# Reading the interface between a minibinder and a halobacterial output domain

Target, from a Halobacterial output domain-containing protein of Halobacteria: MGTRVHLDDWDAVREQLRRFGESGDVTADGERIRVEFGSAHVDVSRTGRVSTGMPLHDFEQDEPVDLVVDHESGSLTVEGDDVSYTFRRPGG

Starting binder, 64 residues: GPPPESVRITLEFPDGETVTIKPAKISKEKLDRLIERLSRNSEEYKEPLREMKRLYDEFWRNLQ

A model of the two together, with the target as the first chain:
């Protein structure tokens, strides 16, 4: 069961990513938020750019998207109109 | 039959991440860029992504 936020609601995005990243390291300023779990990360900018990195691949989206954050399963989904990508938090 | 806009292709990668495309909406050029970025540093991701591309091409072939 996930919580949907749109990137233009920056306070909601910030709150959801802070909670999602409680088991890792969260760094933020007024323009971007980065969540790290060792070698994996999620990086979200206020301009609508979302990128993720895993040891074996990267994902990047430059257009406005929704984020669906499921804290129970440890997943973050980046939903665009034509492509969606789900990042899995290491450790659940 | 079901509308083409409802068709989705989903792949799950060994790490548990997933990608879903809507073949009726994503351009071939954007799909090629997506595949390149997802497989840039990993040989093991290349075969699943080739399968996704094959299914995309089959989707458009079947609309003829």
């Amino acid at each position: 069961m996930g919580t949907r936020v749109h990137l233009d609601d920056w306070d909601a995005v910030r709150e959801q990513l802070r909670r999602f990243g409680e088991s890792g390291d969260v760094t933020a300023d007024g323009e971007r938020i980065r969540v790290e779990f060792g070698s994996a990360h999620v990086d979200v900018s206020r301009t609508g750019r979302v990128s993720t990195g895993m040891p074996l691949h990267d994902f990047e989206q430059d257009e406005p998207v929704d984020l669906v954050v499921d804290h129970e399963s440890g997943s973050l989904t980046v939903e665009g109109d034509d492509v969606s990508y789900t990042f899995r938090r290491p450790g659940g | 039959g079901p509308p083409p806009e409802s068709v989705r292709i989903t792949l799950e990668f060994p790490d548990g991440e997933t990608v879903t495309i809507k073949p009726a909406k994503i351009s071939k050029e954007k799909l090629d860029r997506l595949i390149e970025r997802l497989s840039r540093n990993s040989e093991e991701y290349k075969e699943p992504l080739r399968e996704m591309k094959r299914l995309y091409d089959e989707f458009w072939r079947n609309l003829q």

The target site includes two strand segments, His57 to Gln61 and Val83 to Arg88. It offers exposed backbone, nonpolar side chains such as Met54, Leu56, Phe59 and Val83, and the acids Asp58, Glu60, Glu63, Asp81 and Asp82. The binder's second strand pairs with target Ser84 and Thr86, its first helix lies against target Phe59, and the following loop meets target Leu56 and His57.

Every structure and binding outcome here comes from computation, not experiment. Each step mutates the template, meaning the best binder so far.

## The paired strand and nearby loops

Step 1. What does V19K+T20Y+S42N do to the starting binder?

Result: Predicted affinity falls sharply. Binder Val19 grazes target Val83, Ser84 and Tyr85, Thr20 pairs with the target's Ser84 backbone, and Ser42 rests on target Leu56. The variant has no reliable placement, so no single mutation can be blamed.

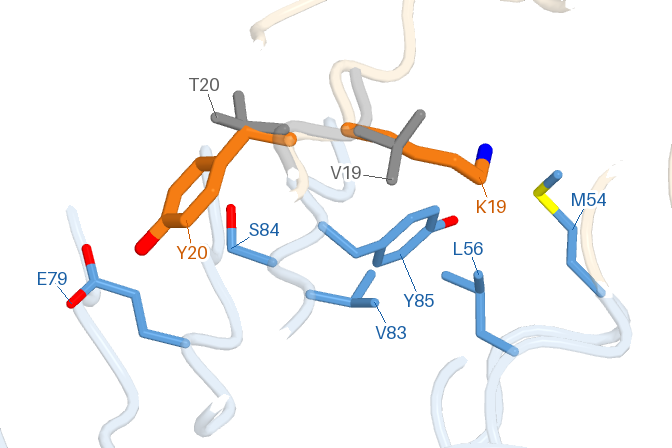
T20Y and V19K near target Val83, Ser84 and Tyr85, with old side chains gray, new ones orange and target residues blue. Throughout, dashed lines are the polar contacts of just the one model drawn; only those that persist from model to model count as bonds in the text.

Step 2. How does G16V+T20M+I21Y, all in the second strand, fare?

Result: Predicted affinity is far lower. In the template, Gly16 hydrogen-bonds through its backbone to target Arg88, Thr20 pairs with target Ser84, and Ile21 touches target Val83. Added bulk may disturb the pairing, but the model cannot place this variant with confidence.

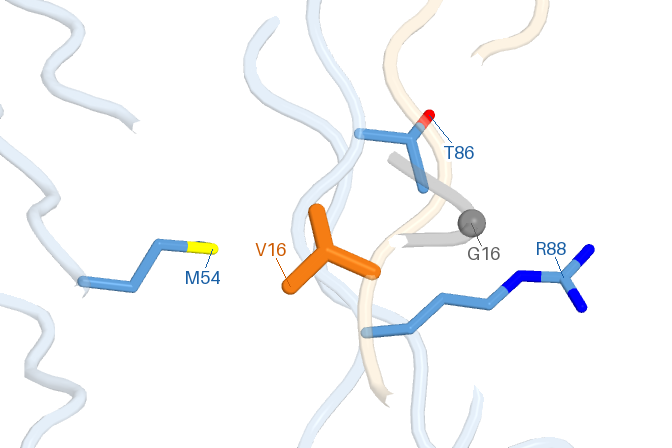
G16V beside target Met54, Thr86 and Arg88.

Step 3. What follows from E17H+S42G+E44A?

Result: Predicted affinity is about unchanged. Binder Glu17 lies against target Met54, His57 and Tyr85 to Phe87, whereas histidine shifts toward target Arg88, hydrogen-bonding to its backbone and to Tyr85. Losses may offset this: the mutated loop residues leave target Leu56, and binder Gly16 loses its hydrogen bond.

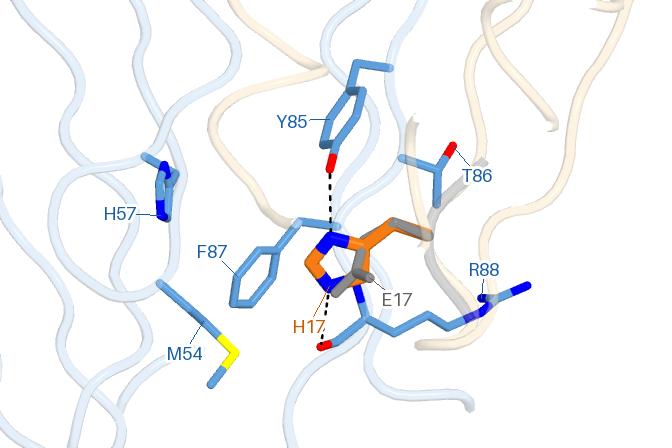
E17H among target Tyr85, Phe87 and Arg88.

Step 4. Does D15P, in the loop before the second strand, matter?

Result: Predicted affinity holds level. Binder Asp15 only brushes target Met54 and His57, while proline settles against Met54. Binder Phe13 gains contact with target Leu56, but Arg37 loses its salt bridge to target Glu60, suggesting an even trade.

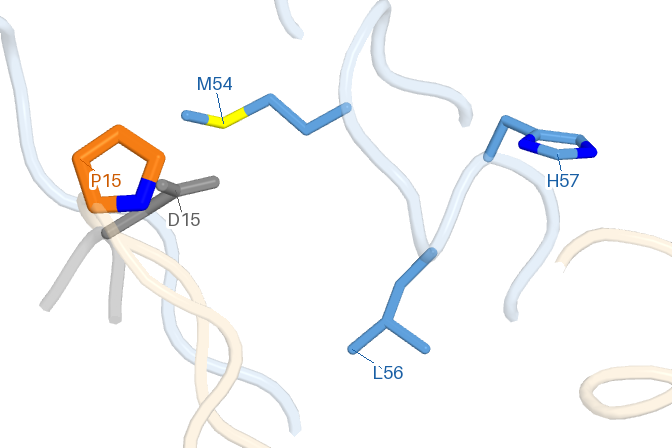
D15P near target Met54, Leu56 and His57.

Step 5. What does the larger ring of Y45W do?

Result: Predicted affinity stays much the same. Binder Tyr45 touches target Leu56 and hydrogen-bonds to His57, whereas tryptophan keeps no steady contact. These loop contacts appear dispensable in this template.

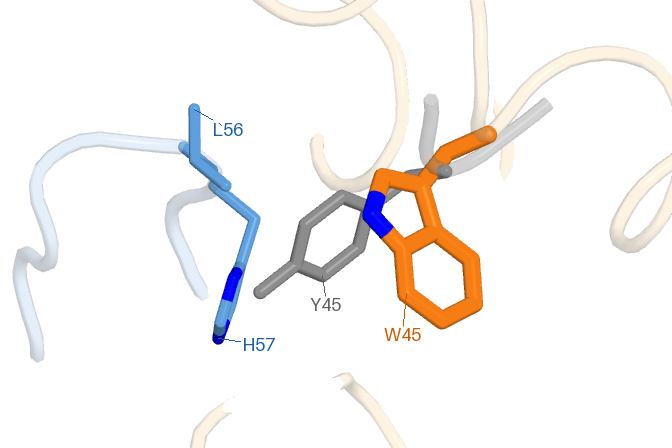
Y45W beside target Leu56 and His57.

Step 6. And S42Y, in the same loop?

Result: By the model, binding is about as likely as before. Binder position 42 exchanges target Leu56 for neighboring Pro55, so the ring seems merely to relocate a contact.

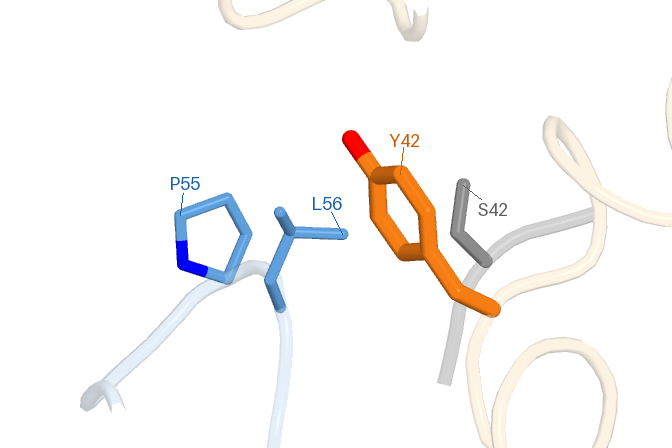
S42Y near target Pro55 and Leu56.

## Along the target from Asp82 to Arg88

Step 7. What happens with the added positive charges of I21R+I26K?

Result: The pair is predicted to impair binding severely. Binder Ile21 and Ile26 sit against target Val83 and Asp82, respectively, and the variant finds no dependable pose. Despite the nearby acids, charged groups may be poor substitutes for this nonpolar packing.

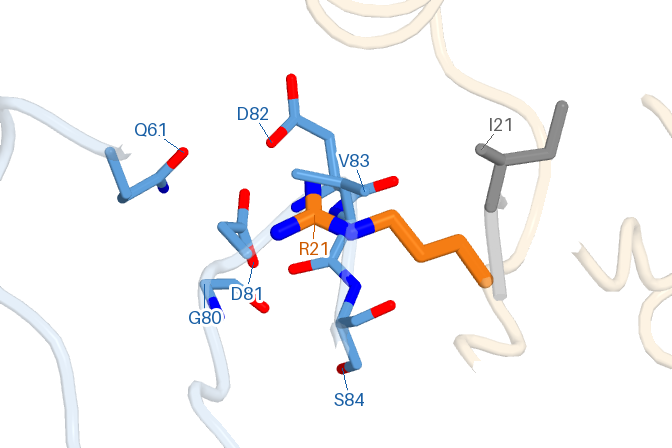
I21R, with the variant laid onto the earlier design's pose, near target Asp81, Asp82 and Val83.

Step 8. How does I21M+K30T compare with the template?

Result: It is far less likely to bind, by the model. Binder Lys30, in the first helix, forms salt bridges with target Glu63 and Asp82, which threonine cannot do. Methionine also changes the shape facing target Val83. Without a trustworthy pose, either could be responsible.

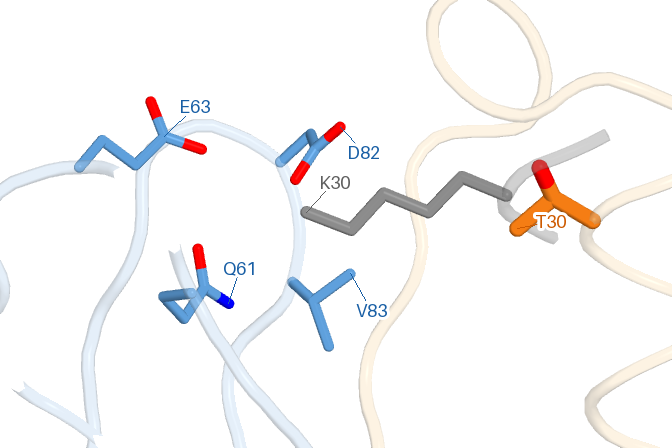
K30T near target Glu63 and Asp82.

Step 9. What comes of E17K+T20D in the paired strand?

Result: Predicted affinity falls. Binder Asp20 preserves the backbone bond to target Ser84. Lys17 retains target His57 and Tyr85 but gives up Met54, Thr86 and Phe87. That reduced packing may contribute, although the new acid could also carry a cost.

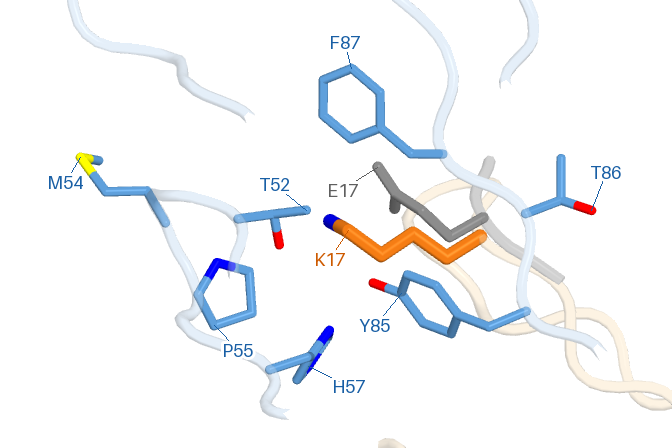
E17K among target Met54, His57, Tyr85 and Phe87.

Step 10. What about E17N+N62R?

Result: Predicted affinity rises, and this becomes the template. Binder Asn17 lies against target Tyr85 and Phe87, hydrogen-bonding to Tyr85 and the Arg88 backbone. An amide can both donate and accept hydrogen bonds, which may suit this spot. Binder position 62, in the second helix, has no steady contact before or after. Still, His17 makes similar bonds without a gain in step 3, so the credit remains uncertain.

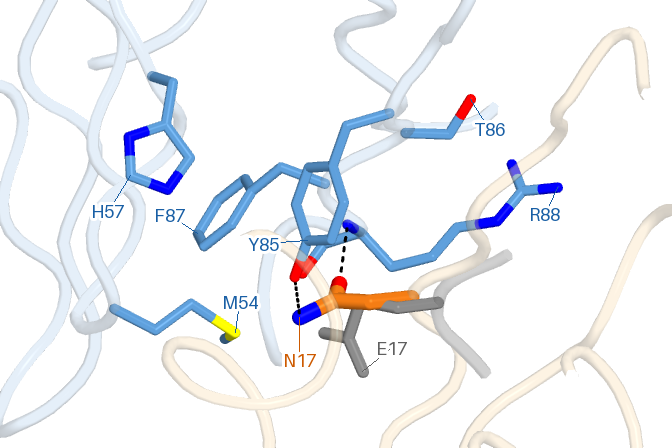
E17N beside target Tyr85, Phe87 and Arg88.

## Along the target from Met54 to Glu60

Step 11. What does R37M do in the first helix?

Result: Predicted affinity is essentially unchanged. Binder Arg37 has no steady partner in this template, while methionine reaches target Asp58 and Phe59. That extra contact alone is apparently insufficient, and the mutation is not kept.

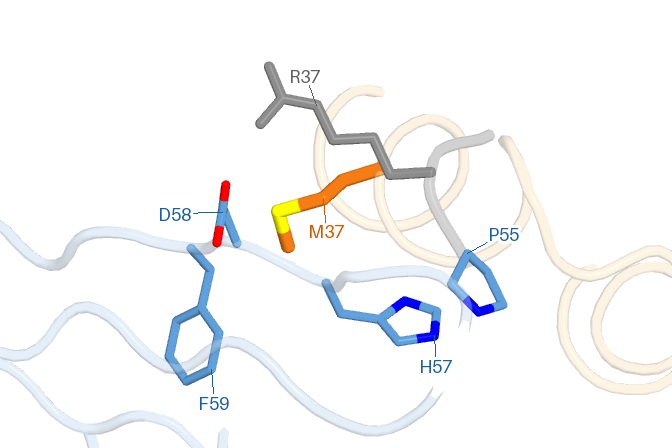
R37M near target Asp58 and Phe59.

Step 12. How does N41K, in the loop after that helix, fare?

Result: Predicted affinity is higher, and the mutation joins the template. Binder Asn41 only skims target Pro55. Lysine stretches along target Leu56, His57 and Asp58, forming a salt bridge with Asp58 and a hydrogen bond to the Met54 backbone. This single mutation plausibly works by combining a long packing surface with a charged tip that finds partners.

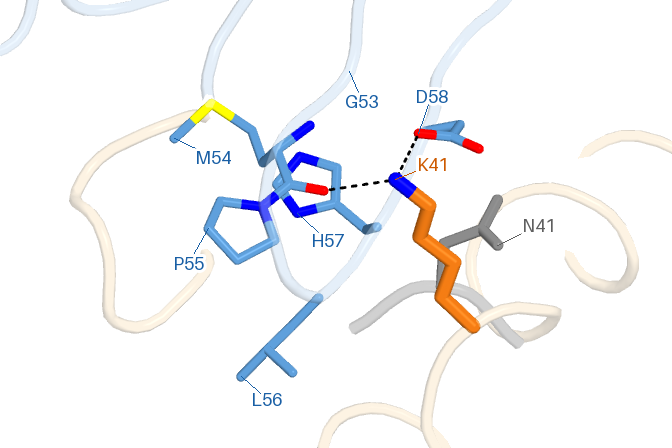
N41K among target Met54, Leu56, His57 and Asp58.

Step 13. What is the effect of K25R+R37V+E44V?

Result: The set is predicted to improve binding and is carried forward. Binder Arg37, here salt-bridged to target Glu60, gives way to a valine nestled against target Asp58, Phe59 and Glu60, while binder Arg40 takes over the bridge. Arg25 touches target Asp82 but lacks lysine's bridge to Asp81, and Val44 loses a faint contact with target Leu56. Sharing packing and charge pairing between binder positions 37 and 40 may explain the gain, though no mutation is isolated.

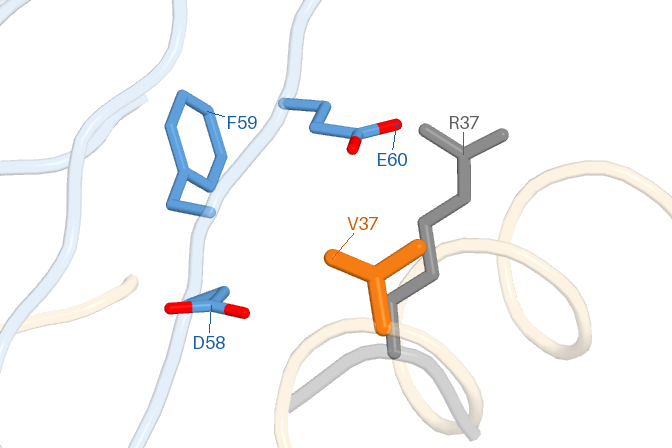
R37V beside target Asp58, Phe59 and Glu60.

Step 14. Do the loop mutations S6E+D15E change anything?

Result: Predicted affinity rises, and both enter the template. Binder position 6 has no steady target contact either way, and Glu15 touches target Met54 just as Asp15 does. The contacts do not explain this gain.

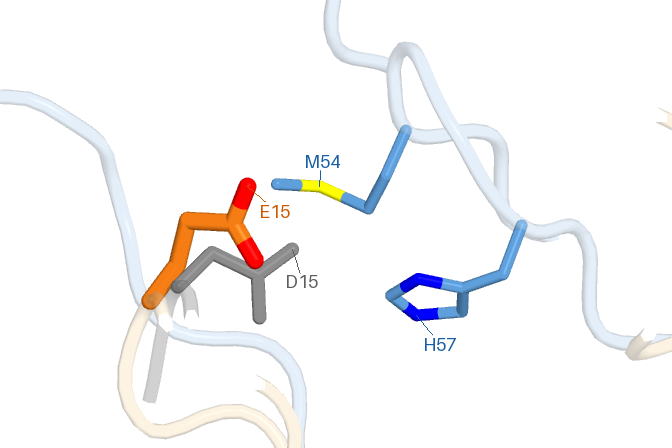
D15E near target Met54 and His57.

## Across both faces of the site

Step 15. What follows from E15D+Y45F?

Result: Predicted affinity falls steeply. Binder position 15 leaves target Met54, position 45 leaves target Leu56 and His57, and Val37 loses its hold on target Asp58 to Glu60. Earlier templates tolerate Asp15 or the loss of Tyr45's contacts, so the cause may be a wider shift specific to this combination.

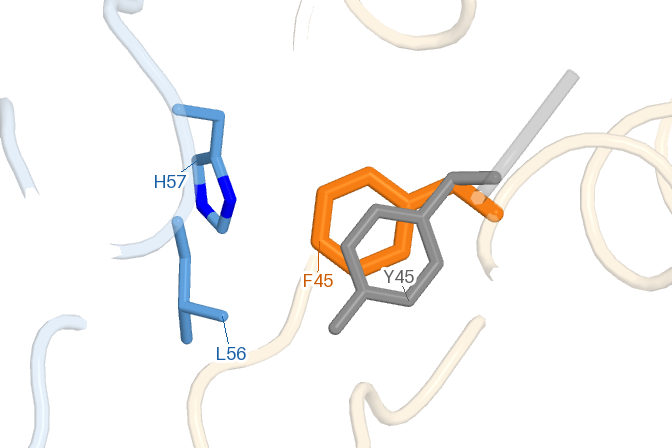
Y45F beside target Leu56 and His57.

Step 16. How does V19F+R25K fare?

Result: Binding is much less likely, by the model. Binder Phe19 presses on target Val83 and Tyr85, which valine only grazes, and Lys25 regains the bridge to target Asp81. However, binder Phe13 loses target His57, Lys30 its bridge to target Glu63, and Val37 its contact with target Asp58. The ring may wedge the surfaces apart.

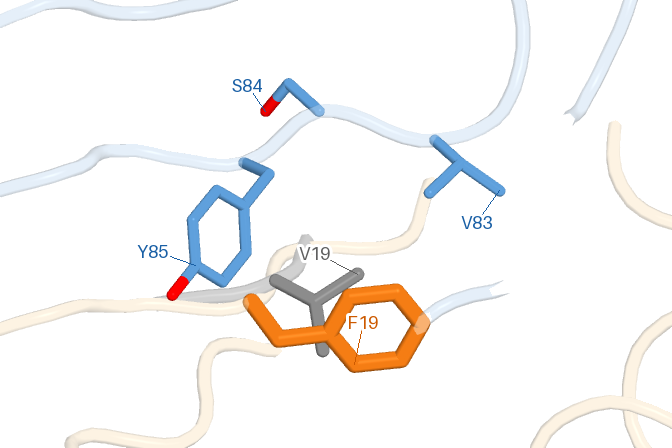
V19F near target Val83, Ser84 and Tyr85.

Step 17. What does the loop mutation I26R do alone?

Result: Predicted affinity is lower. Arginine keeps isoleucine's contact with target Asp82 and adds a salt bridge. Yet binder Lys30 stops resting on that acid, and Asn17 loses target Phe87 and the Arg88 backbone bond. The new charge pair seems to cost more than it supplies.

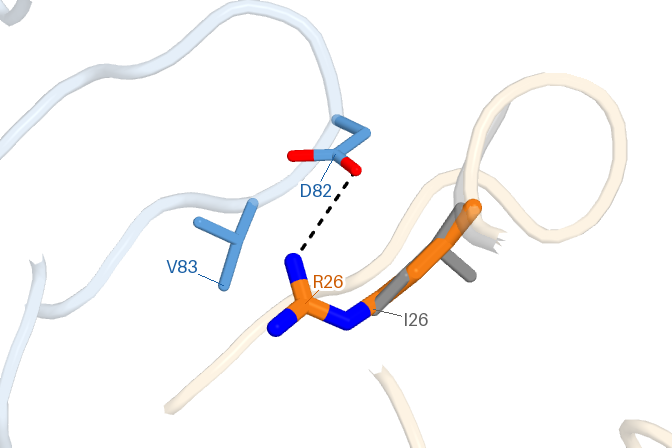
I26R beside target Asp82 and Val83.

Step 18. What happens with the polar substitutions I21N+L38S?

Result: They are predicted to impair binding greatly. Binder Asn21 scarcely reaches target Val83, against which isoleucine packs. In the helix, Ser38 skims target Leu56 to Asp58 as leucine does, but nearby binder Arg40 loses its bridge to target Asp58. Lost nonpolar packing, at the interface or within the binder, is a plausible cause.

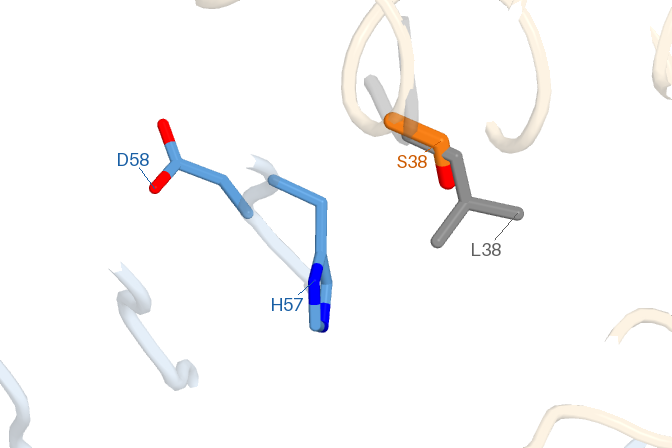
L38S near target His57 and Asp58.

Step 19. What is the effect of T18V+I26M+K41H?

Result: Predicted affinity is far lower. Binder Val18 keeps the backbone pairing with target Thr86, and Met26 touches target Val83 as well as Asp82. His41 lies against target Pro55 and His57 but lacks lysine's links to Asp58 and the Met54 backbone. Step 12 makes that loss the leading suspect, without clearing the other mutations.

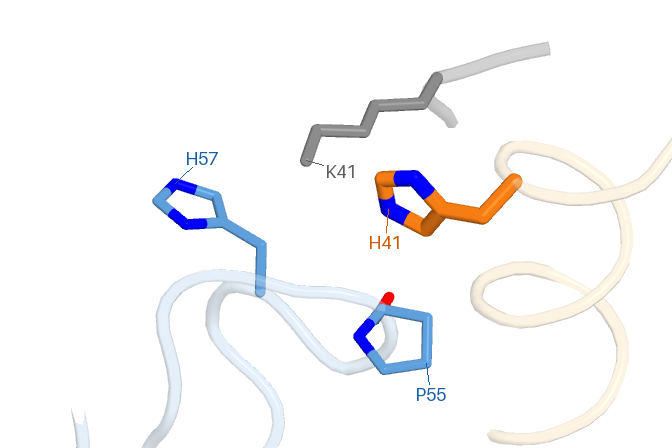
K41H, with the old binder laid onto the new pose, near target Pro55 and His57.

## The whole interface

The best design is the template from step 14, carrying S6E+D15E+E17N+K25R+R37V+N41K+E44V+N62R. Its predicted affinity is far higher than the starting binder's, and its interface is modelled with confidence.

Final binder: GPPPEEVRITLEFPEGNTVTIKPARISKEKLDRLIEVLSRKSEVYKEPLREMKRLYDEFWRRLQ

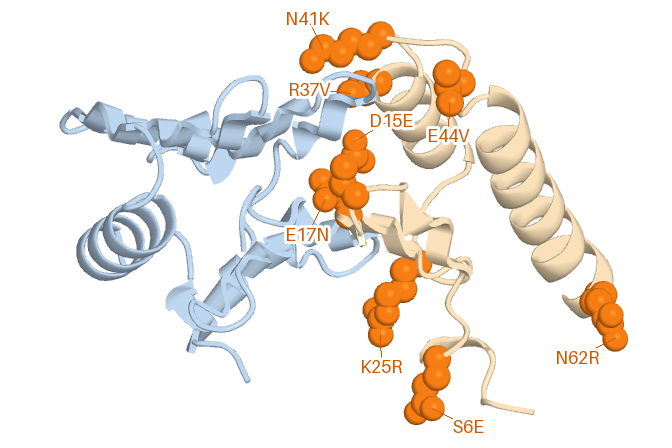
The final complex, with the target pale blue, the binder pale orange and side chains that differ from the start as orange spheres.

The predictions favor a binder whose backbone at positions 18, 20 and 22 pairs with target Thr86, Ser84 and Asp82. Along that strand, they favor an amide at 17 for target Tyr85 and Arg88, a compact valine at 19, and isoleucine at 21 for target Val83. Every variant replacing binder Val19 or Ile21 fares far worse, though always alongside other mutations.

Positive charge is favored at particular binder positions: Lys30 for target Glu63 and Asp82, Arg40 for target Asp58 and Glu60, and, with the clearest evidence, Lys41 for target Asp58 and the Met54 backbone. Nonpolar binder Leu34 and Val37 cover target Phe59, while binder Glu15 and Tyr45 meet the target's Met54 to His57 stretch and are best retained together.

The predictions argue against crowding the paired strand, putting positive charge at binder position 26, or giving up Lys30 or Lys41. A new contact is worth having only if the rest of the modelled interface can accommodate it.